The target is a bacterial acyl-CoA thioesterase, an enzyme of the kind that cleaves the bond between an acyl group and coenzyme A.

Target sequence: MTSEPSSKQRIEAGRITEVSLIEMVFPEQTNHYGTLFGGQALALMDKAAFIGASRYARRTVVTASSERVDFHVPVRQGQLVELETRIVATGRTSMTVEVDLYAEDLLTGDRQLGTRGRFVLVALDAHGKPTSVPPLQPPATPELEDAAPAP

The binder is a helical protein of 64 residues, with this starting sequence: SDARRAAGRRELEILRRVHPRLARELERLIASTDDRERVARFLRERFGFDDEDARTIVEGNMPQ

The predicted pose of the binder on its target:
Amino acid sequence: MTSEPSSKQRIEAGRITEVSLIEMVFPEQTNHYGTLFGGQALALMDKAAFIGASRYARRTVVTASSERVDFHVPVRQGQLVELETRIVATGRTSMTVEVDLYAEDLLTGDRQLGTRGRFVLVALDAHGKPTSVPPLQPPATPELEDAAPAP
Amino acid sequence: SDARRAAGRRELEILRRVHPRLARELERLIASTDDRERVARFLRERFGFDDEDARTIVEGNMPQ
């Protein structure tokens, strides 16, 4: 049974660009050494990326691709998994989401990066076709702030 | 075991969703060879799986 994690978010220019999720590792997700299967870690990261991109775009999203994921530290049964996502780039219809998966000791709060990956997600309209996403850049115009009126 | 083979199949299903291009390369390799170690090496080198995860995927998705 998958627990529902609590989430945290960051907002930039009225858009959610960062999301944090917390999950537990269940026995069926682990190998016989008691460490999280790599594919299970990817499934959690894909879920986190989906949530982050969905909230940023407020559209249905699909994973178009992901980069190779290197595993740094095994995640063990009973540890907390914290997934932190950040929108790091946008195209016209796409979002690049960077996902960090941390293994956290429940009692001490010490955490280590278990894996990191980048996922490209595409926003879809109601007909399932790619649609525009908001640009990542801040909405404020620097010219208004930086261009002092001529005296 | 049946549980380990099922885990290996679930892992490949995840790869198809998350890494569809690499999963297609993997499936083409599996279809082209009986060499379990060659497939496990592909998983380790191209995807970054450790030895146990790679062998679990092989066990679930290749004939014994």

The site on the target centers on a helix bearing Gly38, Gly39, Gln40, Leu42, Ala43 and Asp46. On one side lies a loop with Asn31, Tyr33 and Phe37, and on the other the stretch from Ser66 to Phe71. The binder lays its first helix against the target helix and its fourth against the loop. Nothing here is measured: every structure and every effect is predicted.

Each candidate is made by editing the baseline, the best design so far, and is compared with it.

The first candidate changes binder Ala7 to Tyr, Val18 to Phe and Gly48 to His. Predicted binding moves downward, and no reliable pose emerges. Ala7 rests on target Phe37 and Val18 on target Asp46, while Gly48 only grazes the target near Phe71. All three replacements are larger, so crowding is plausible, though it cannot be traced to one position.

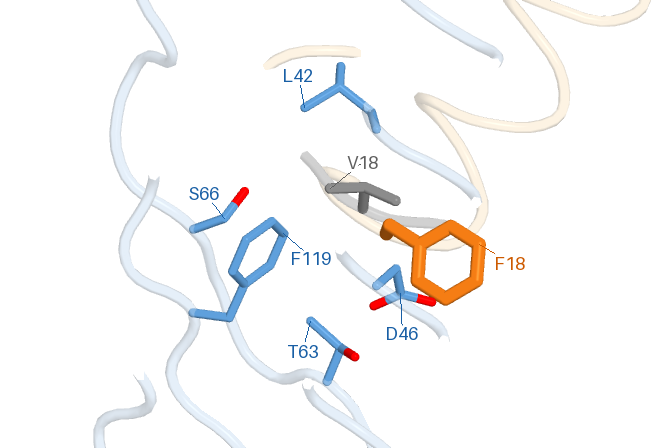
Val18 to Phe, overlaid on the baseline pose near target Leu42, Asp46 and Phe119, with the old side chain gray, the new one orange and target residues blue. Dashes in these pictures mark polar contacts in a single prediction; the text goes by what most predictions agree on, which may be fewer bonds.

With the edit Leu15 to Tyr, the complex is predicted to weaken. Leu15, in the first helix, only brushes target Leu42. A tyrosine could reach farther, but this candidate has no dependable pose, and the contacts do not explain the decline.

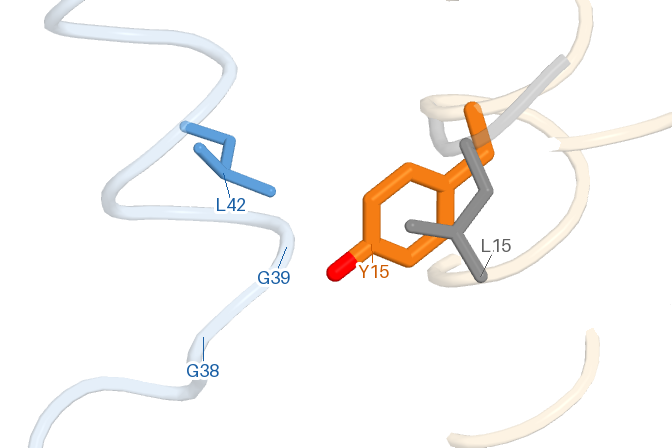
Leu15 to Tyr beside target Gly38, Gly39 and Leu42.

The next edit is His19 to Gln, in the loop after the first helix. The predicted outcome for binding is an improvement. Histidine packs against target Ser66 and hydrogen bonds to it; glutamine instead packs on target Leu42 and bonds to the backbone of target Glu67. Its flexible chain and amide tip probably suit a spot where a nonpolar side chain borders exposed backbone. Gln19 joins the baseline.

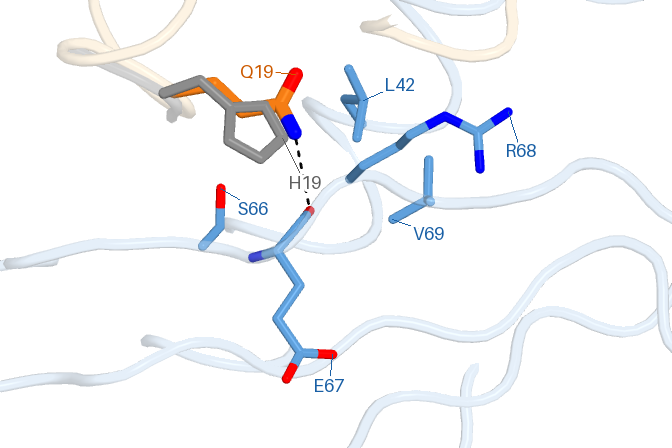
His19 to Gln among target Leu42, Ser66 and Glu67.

For Val18 to Ile together with Asp50 to Gly, the predicted direction of binding is upward. Valine touches target Asp46 and Phe119, and isoleucine, one carbon larger, adds target Leu42 and Ala43. Loop position 50 has no lasting target contact with either residue. Fuller nonpolar packing is the likelier explanation, although the edits are not tested apart. Both are carried forward.

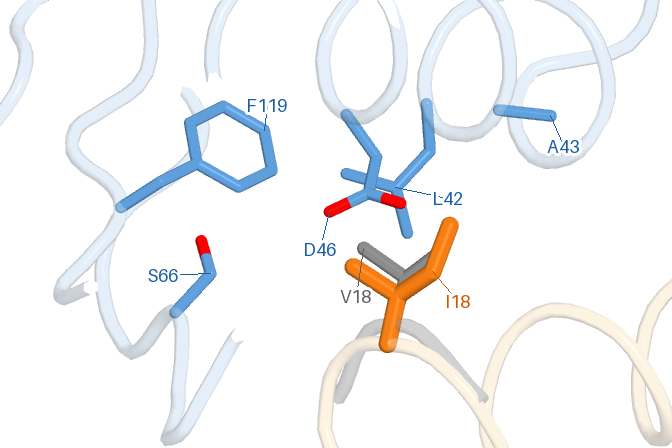
Val18 to Ile with target Leu42, Ala43, Asp46 and Phe119.

Owing to the paired edits Leu15 to Arg and Leu22 to Arg, the modelled complex weakens sharply and its pose becomes uncertain. Leu15 sits near target Leu42, while Leu22, in the second helix, makes no steady target contact. Long charged chains in place of leucines may disturb the interface, the binder's own core, or both.

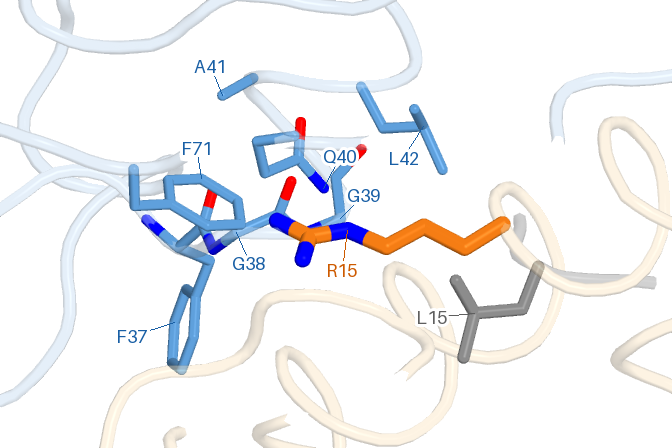
Leu15 to Arg, overlaid on the baseline pose near target Gly39 and Leu42.

Another candidate changes Ile18 to Val, Thr56 to Ala and Ile57 to Phe. The expected result is a large decline in binding, without a trustworthy pose. Valine gives back the extra reach at position 18, and alanine shortens a side chain that packs on target Phe37. Ile57 has no regular target contact, so a ring there might strain the binder itself. Earlier baselines dock with Val18, which suggests that it is not the whole cause.

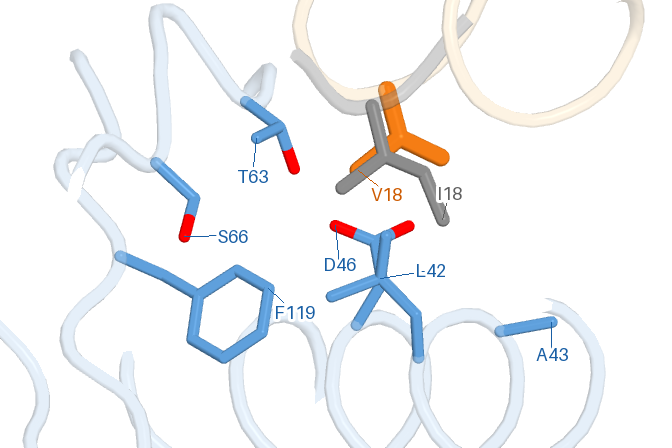
Ile18 to Val, overlaid on the baseline pose near target Leu42, Ala43 and Phe119.

With Arg17 to Leu and Arg46 to Lys, predicted binding goes down. Arg17 forms a salt bridge with target Asp46, which uncharged leucine cannot replace. Binder position 46, in the third helix, has no steady contact before or after. Farther away, binder Glu52 and Asp53 both lose touch with target Asn31. The missing charge pair is the most direct explanation, though it is not isolated.

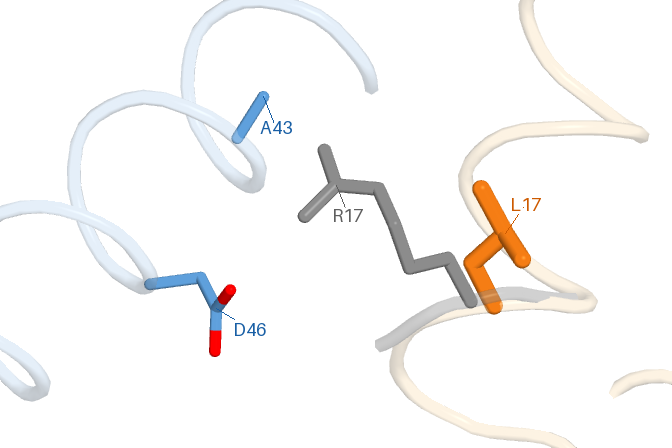
Arg17 to Leu opposite target Ala43 and Asp46.

The edits Arg4 to Thr and Ile18 to Ala are predicted to weaken the complex greatly, leaving its placement unresolved. Arg4 has no stable contact with the target, whereas Ile18 covers target Leu42, Ala43 and Phe119. Alanine's single methyl group would probably leave much of that patch unfilled.

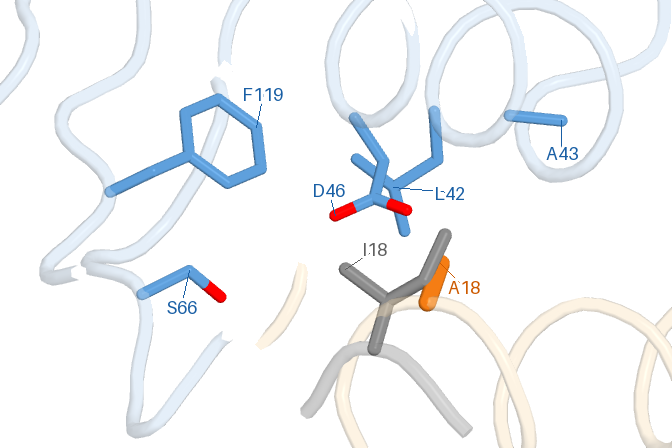
Ile18 to Ala with target Leu42, Ala43, Asp46 and Phe119.

The binder next takes Arg17 to Ala and Asp53 to Ile. The computed outcome is a steep decline in binding, and no convincing pose is found. Besides the salt bridge from position 17, this removes a fourth-helix aspartate that packs on target Phe37 and hydrogen bonds to target Asn31 and the Gly38 backbone. Isoleucine could still pack, but its side chain cannot hydrogen bond. Both losses may contribute.

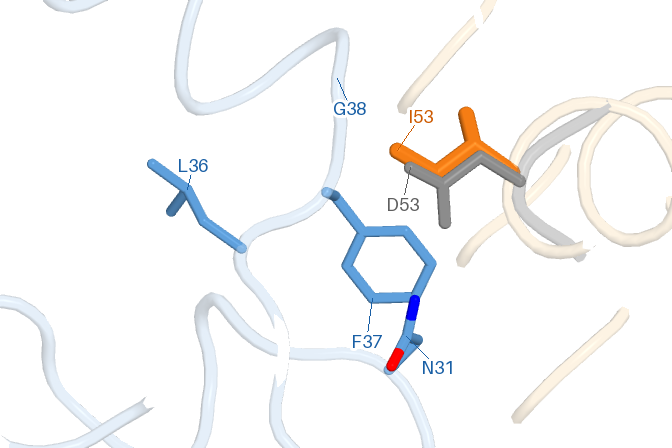
Asp53 to Ile, overlaid on the baseline pose near target Asn31, Phe37 and Gly38.

For Leu15 to Tyr, Arg46 to Gln and Phe49 to Ile, predicted binding moves strongly upward. Tyr15 packs on target Gly39 and Leu42, where leucine made only a glancing contact. Gln46 just reaches target Arg68, and dropping a positive charge near that arginine may ease repulsion. In the loop, Phe49 packed on target Gly38 and Phe71, which Ile49 merely brushes.

Tyr15 alone fared worse in the starting design, so its value appears to depend on its surroundings. The smaller residue at 49 may make room for its ring, but the baseline has also changed at positions 18, 19 and 50 since then. No single edit can take the credit, and all three enter the baseline.

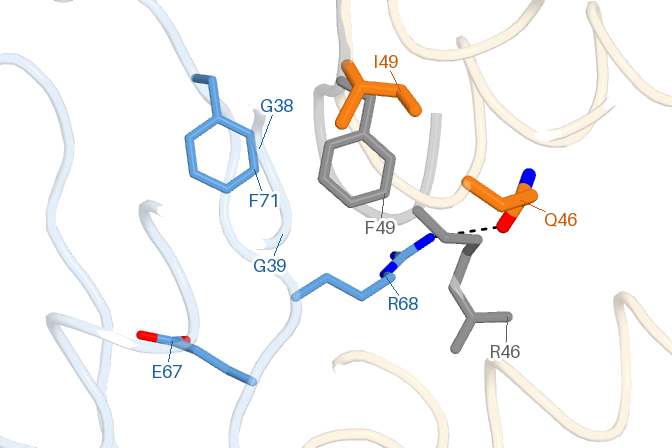
Phe49 to Ile and Arg46 to Gln near target Gly38, Arg68 and Phe71.

Owing to the set Ala7 to Val, Glu11 to Asn and Ile18 to Gln, the complex is expected to weaken markedly, and it has no settled pose. Glu11 packs on target Phe37 and Gly39 and hydrogen bonds to the backbone of target Gly39 and Gln40; the shorter asparagine may not reach. Valine also adds bulk beside target Phe37, and glutamine brings a polar tip to the largely nonpolar patch under position 18.

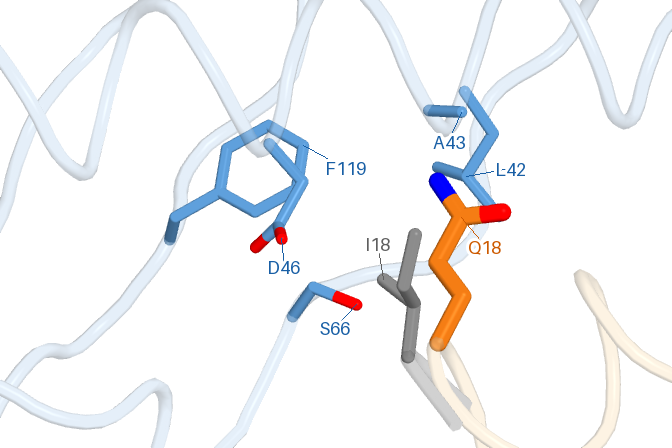
Ile18 to Gln, overlaid on the baseline pose near target Leu42, Ala43 and Asp46.

A further pair of edits is Glu11 to Met and Gln19 to Leu. The predicted outcome is a large loss of binding, with the docking left in doubt. In this baseline Gln19 hydrogen bonds to target Ser66 as well as the Glu67 backbone. Both replacements offer nonpolar packing, but neither can reproduce the hydrogen bonds of the side chain it displaces.

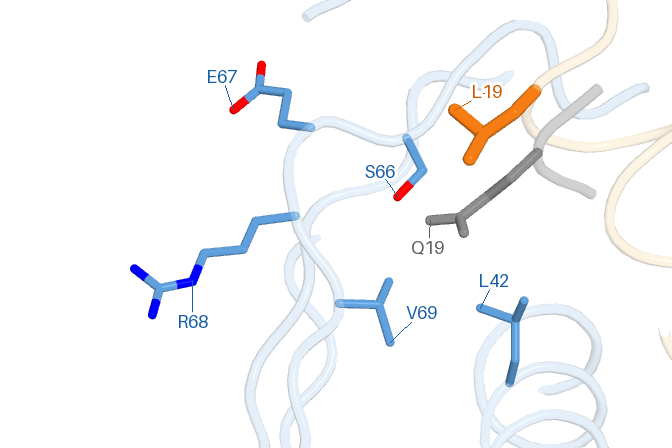
Gln19 to Leu beside target Leu42, Ser66 and Glu67.

With Arg10 to Tyr, Glu11 to Gln and Gln46 to Gly, modelled binding falls a long way and no credible pose remains. Arg10 only skims target Glu28 and Gln40, and Gln46 skims target Arg68. Glutamine at 11 keeps the shape of glutamate without its charge, hinting that the charge matters. However, glycine may also loosen the third helix, so the comparison is not clean.

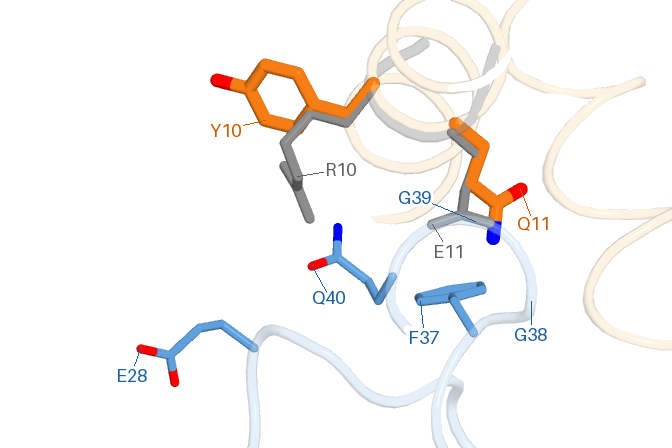
Glu11 to Gln and Arg10 to Tyr, overlaid on the baseline pose near target Glu28, Phe37 and Gln40.

With Glu11 to Arg as the only edit, the complex is predicted to weaken severely, losing its defined pose. Target Gly39 and Gln40 lie in the first turn of a helix, where backbone NH groups are typically exposed and attract negative charge. Glutamate probably caps that helix end. Arginine, a positively charged hydrogen bond donor, cannot fill the same role.

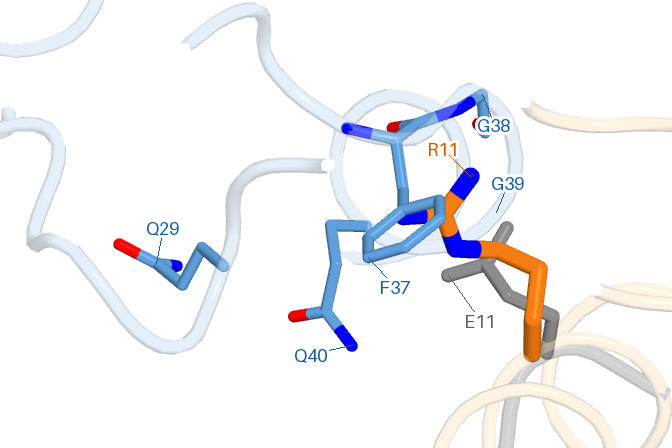
Glu11 to Arg, overlaid on the baseline pose near target Phe37, Gly39 and Gln40.

Two changes are made in the first helix: Glu11 to Leu and Ile14 to Leu. The expected outcome is a large drop in binding, and the pose is unreliable. Ile14 packs on target Gly39, Gln40 and Ala43, and leucine branches differently. Any cost of that change in shape cannot be separated from the loss of the neighboring glutamate's hydrogen bonds.

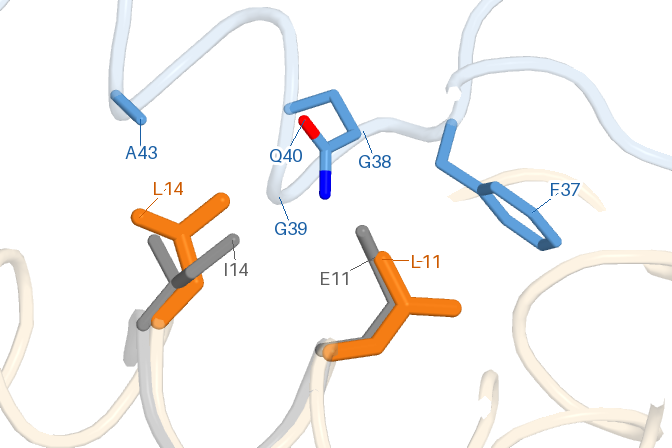
Glu11 to Leu and Ile14 to Leu, overlaid on the baseline pose near target Gly39, Gln40 and Ala43.

For Arg10 to Asn, Glu52 to Ala and Asp53 to Glu, the predicted direction is steeply downward, although the binder still docks. Ala52 keeps contact with target Tyr33 but loses target Asn31. Glu53 retains target Phe37 and the bond to the Gly38 backbone, yet no longer bonds to Asn31. Asn10 gives up a faint contact with target Glu28. The shared loss of Asn31 may explain the decline, and suggests that length matters at 53 even when charge is conserved.

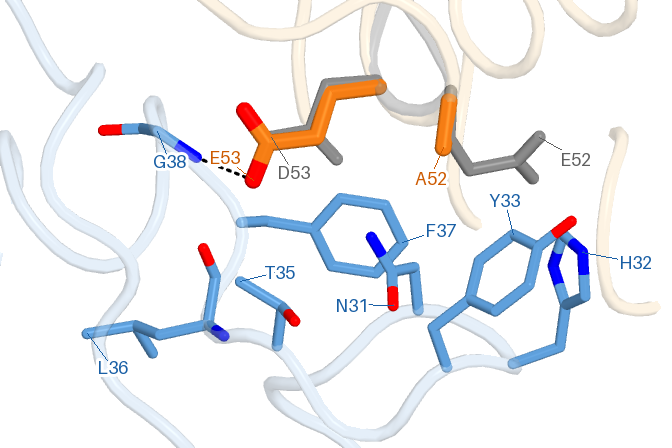
Asp53 to Glu and Glu52 to Ala near target Asn31, Tyr33 and Phe37.

Owing to Glu11 to Met alone, the computed complex weakens greatly and cannot be placed with confidence. This edit is therefore damaging even without the Leu19 that accompanied it earlier. Methionine roughly matches glutamate in length and could pack on target Phe37, so the result points to a need for the carboxylate and its bonds to the target backbone.

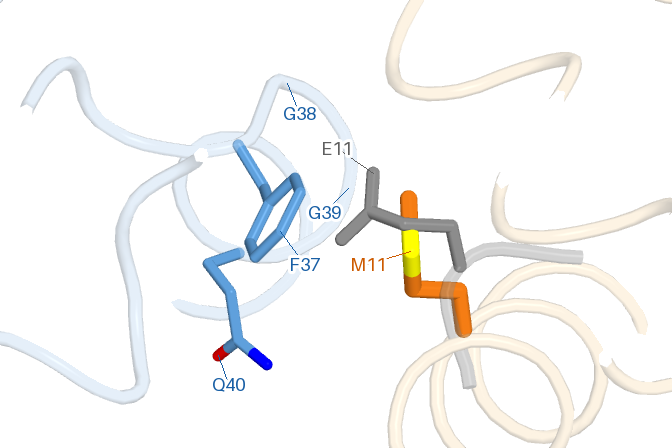
Glu11 to Met beside target Phe37, Gly39 and Gln40.

The next candidate carries Arg10 to Ala, Glu11 to Lys and Glu45 to Asp. Its predicted outcome is a major decline in binding, with no dependable pose. Arg10 and Glu45 make only marginal contacts, the latter with target Arg68. Lysine reverses the charge at position 11, as arginine did, and is the likeliest cause.

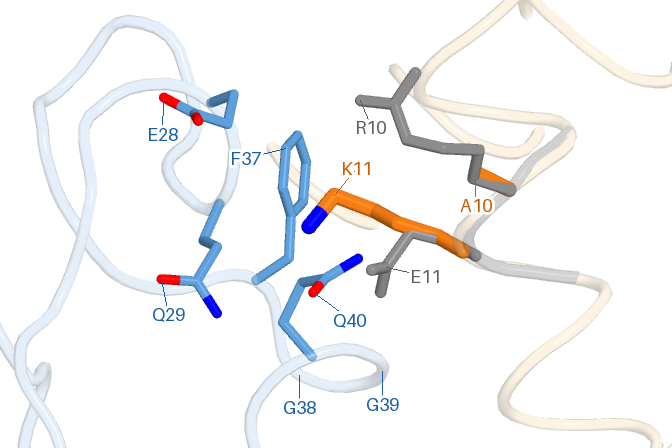
Glu11 to Lys and Arg10 to Ala, overlaid on the baseline pose near target Glu28, Gly39 and Gln40.

With Ile18 to Gln and Gly48 to Trp, predicted binding turns sharply downward and the pose is lost. Glutamine again replaces a nonpolar packing residue. Gly48 now forms a backbone-to-backbone hydrogen bond with target Phe71, and tryptophan could obstruct that close approach or reshape the binder's loop. Either edit might be responsible.

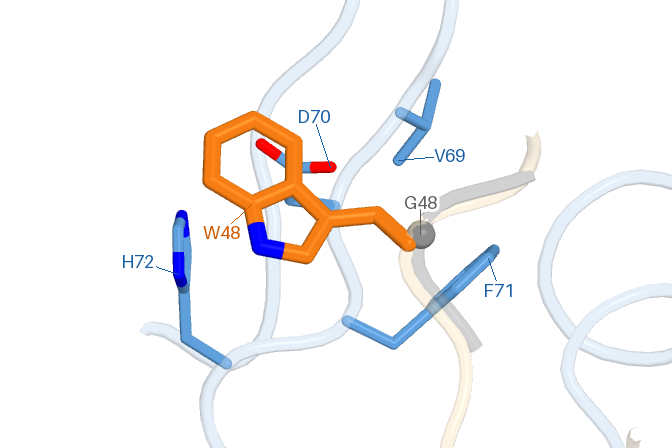
Gly48 to Trp, overlaid on the baseline pose near target Val69, Asp70 and Phe71.

The best design overall is the baseline carrying Tyr15, Ile18, Gln19, Gln46, Ile49 and Gly50. It is predicted to bind far better than the starting design, and its interface is modelled with confidence.

Its sequence is: SDARRAAGRRELEIYRRIQPRLARELERLIASTDDRERVARFLREQFGIGDEDARTIVEGNMPQ

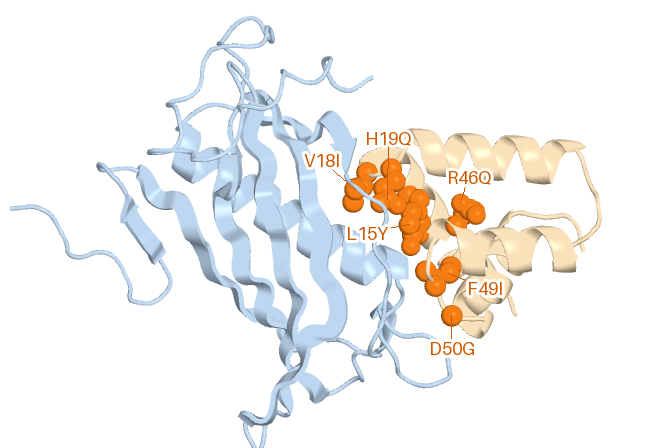
The whole final complex, with the target pale blue, the binder pale orange and side chains that differ from the start as orange spheres.

Against this target, the predictions most clearly favor glutamate at binder position 11, bonded to the backbone of target Gly39 and Gln40. Every candidate that replaces it fares far worse. Along the same helix they favor nonpolar packing by Ile14 and Ile18, with Arg17 paired to target Asp46, and then Gln19 bridging target Leu42 and the Glu67 backbone. Tyr15 is favored in the company of Gln46 and Ile49.

Around target Asn31, Tyr33 and Phe37, the favored design keeps binder Ala7, Glu52, Asp53 and Thr56, while Gly48 lets its backbone meet target Phe71. These preferences are less certain because they come from combined edits. The predictions argue against neutral or positive residues at 11 and, more tentatively, against tiny, polar or aromatic residues at 18, bulk at 7 or 48, and edits that give up the salt bridge or the contacts with target Asn31.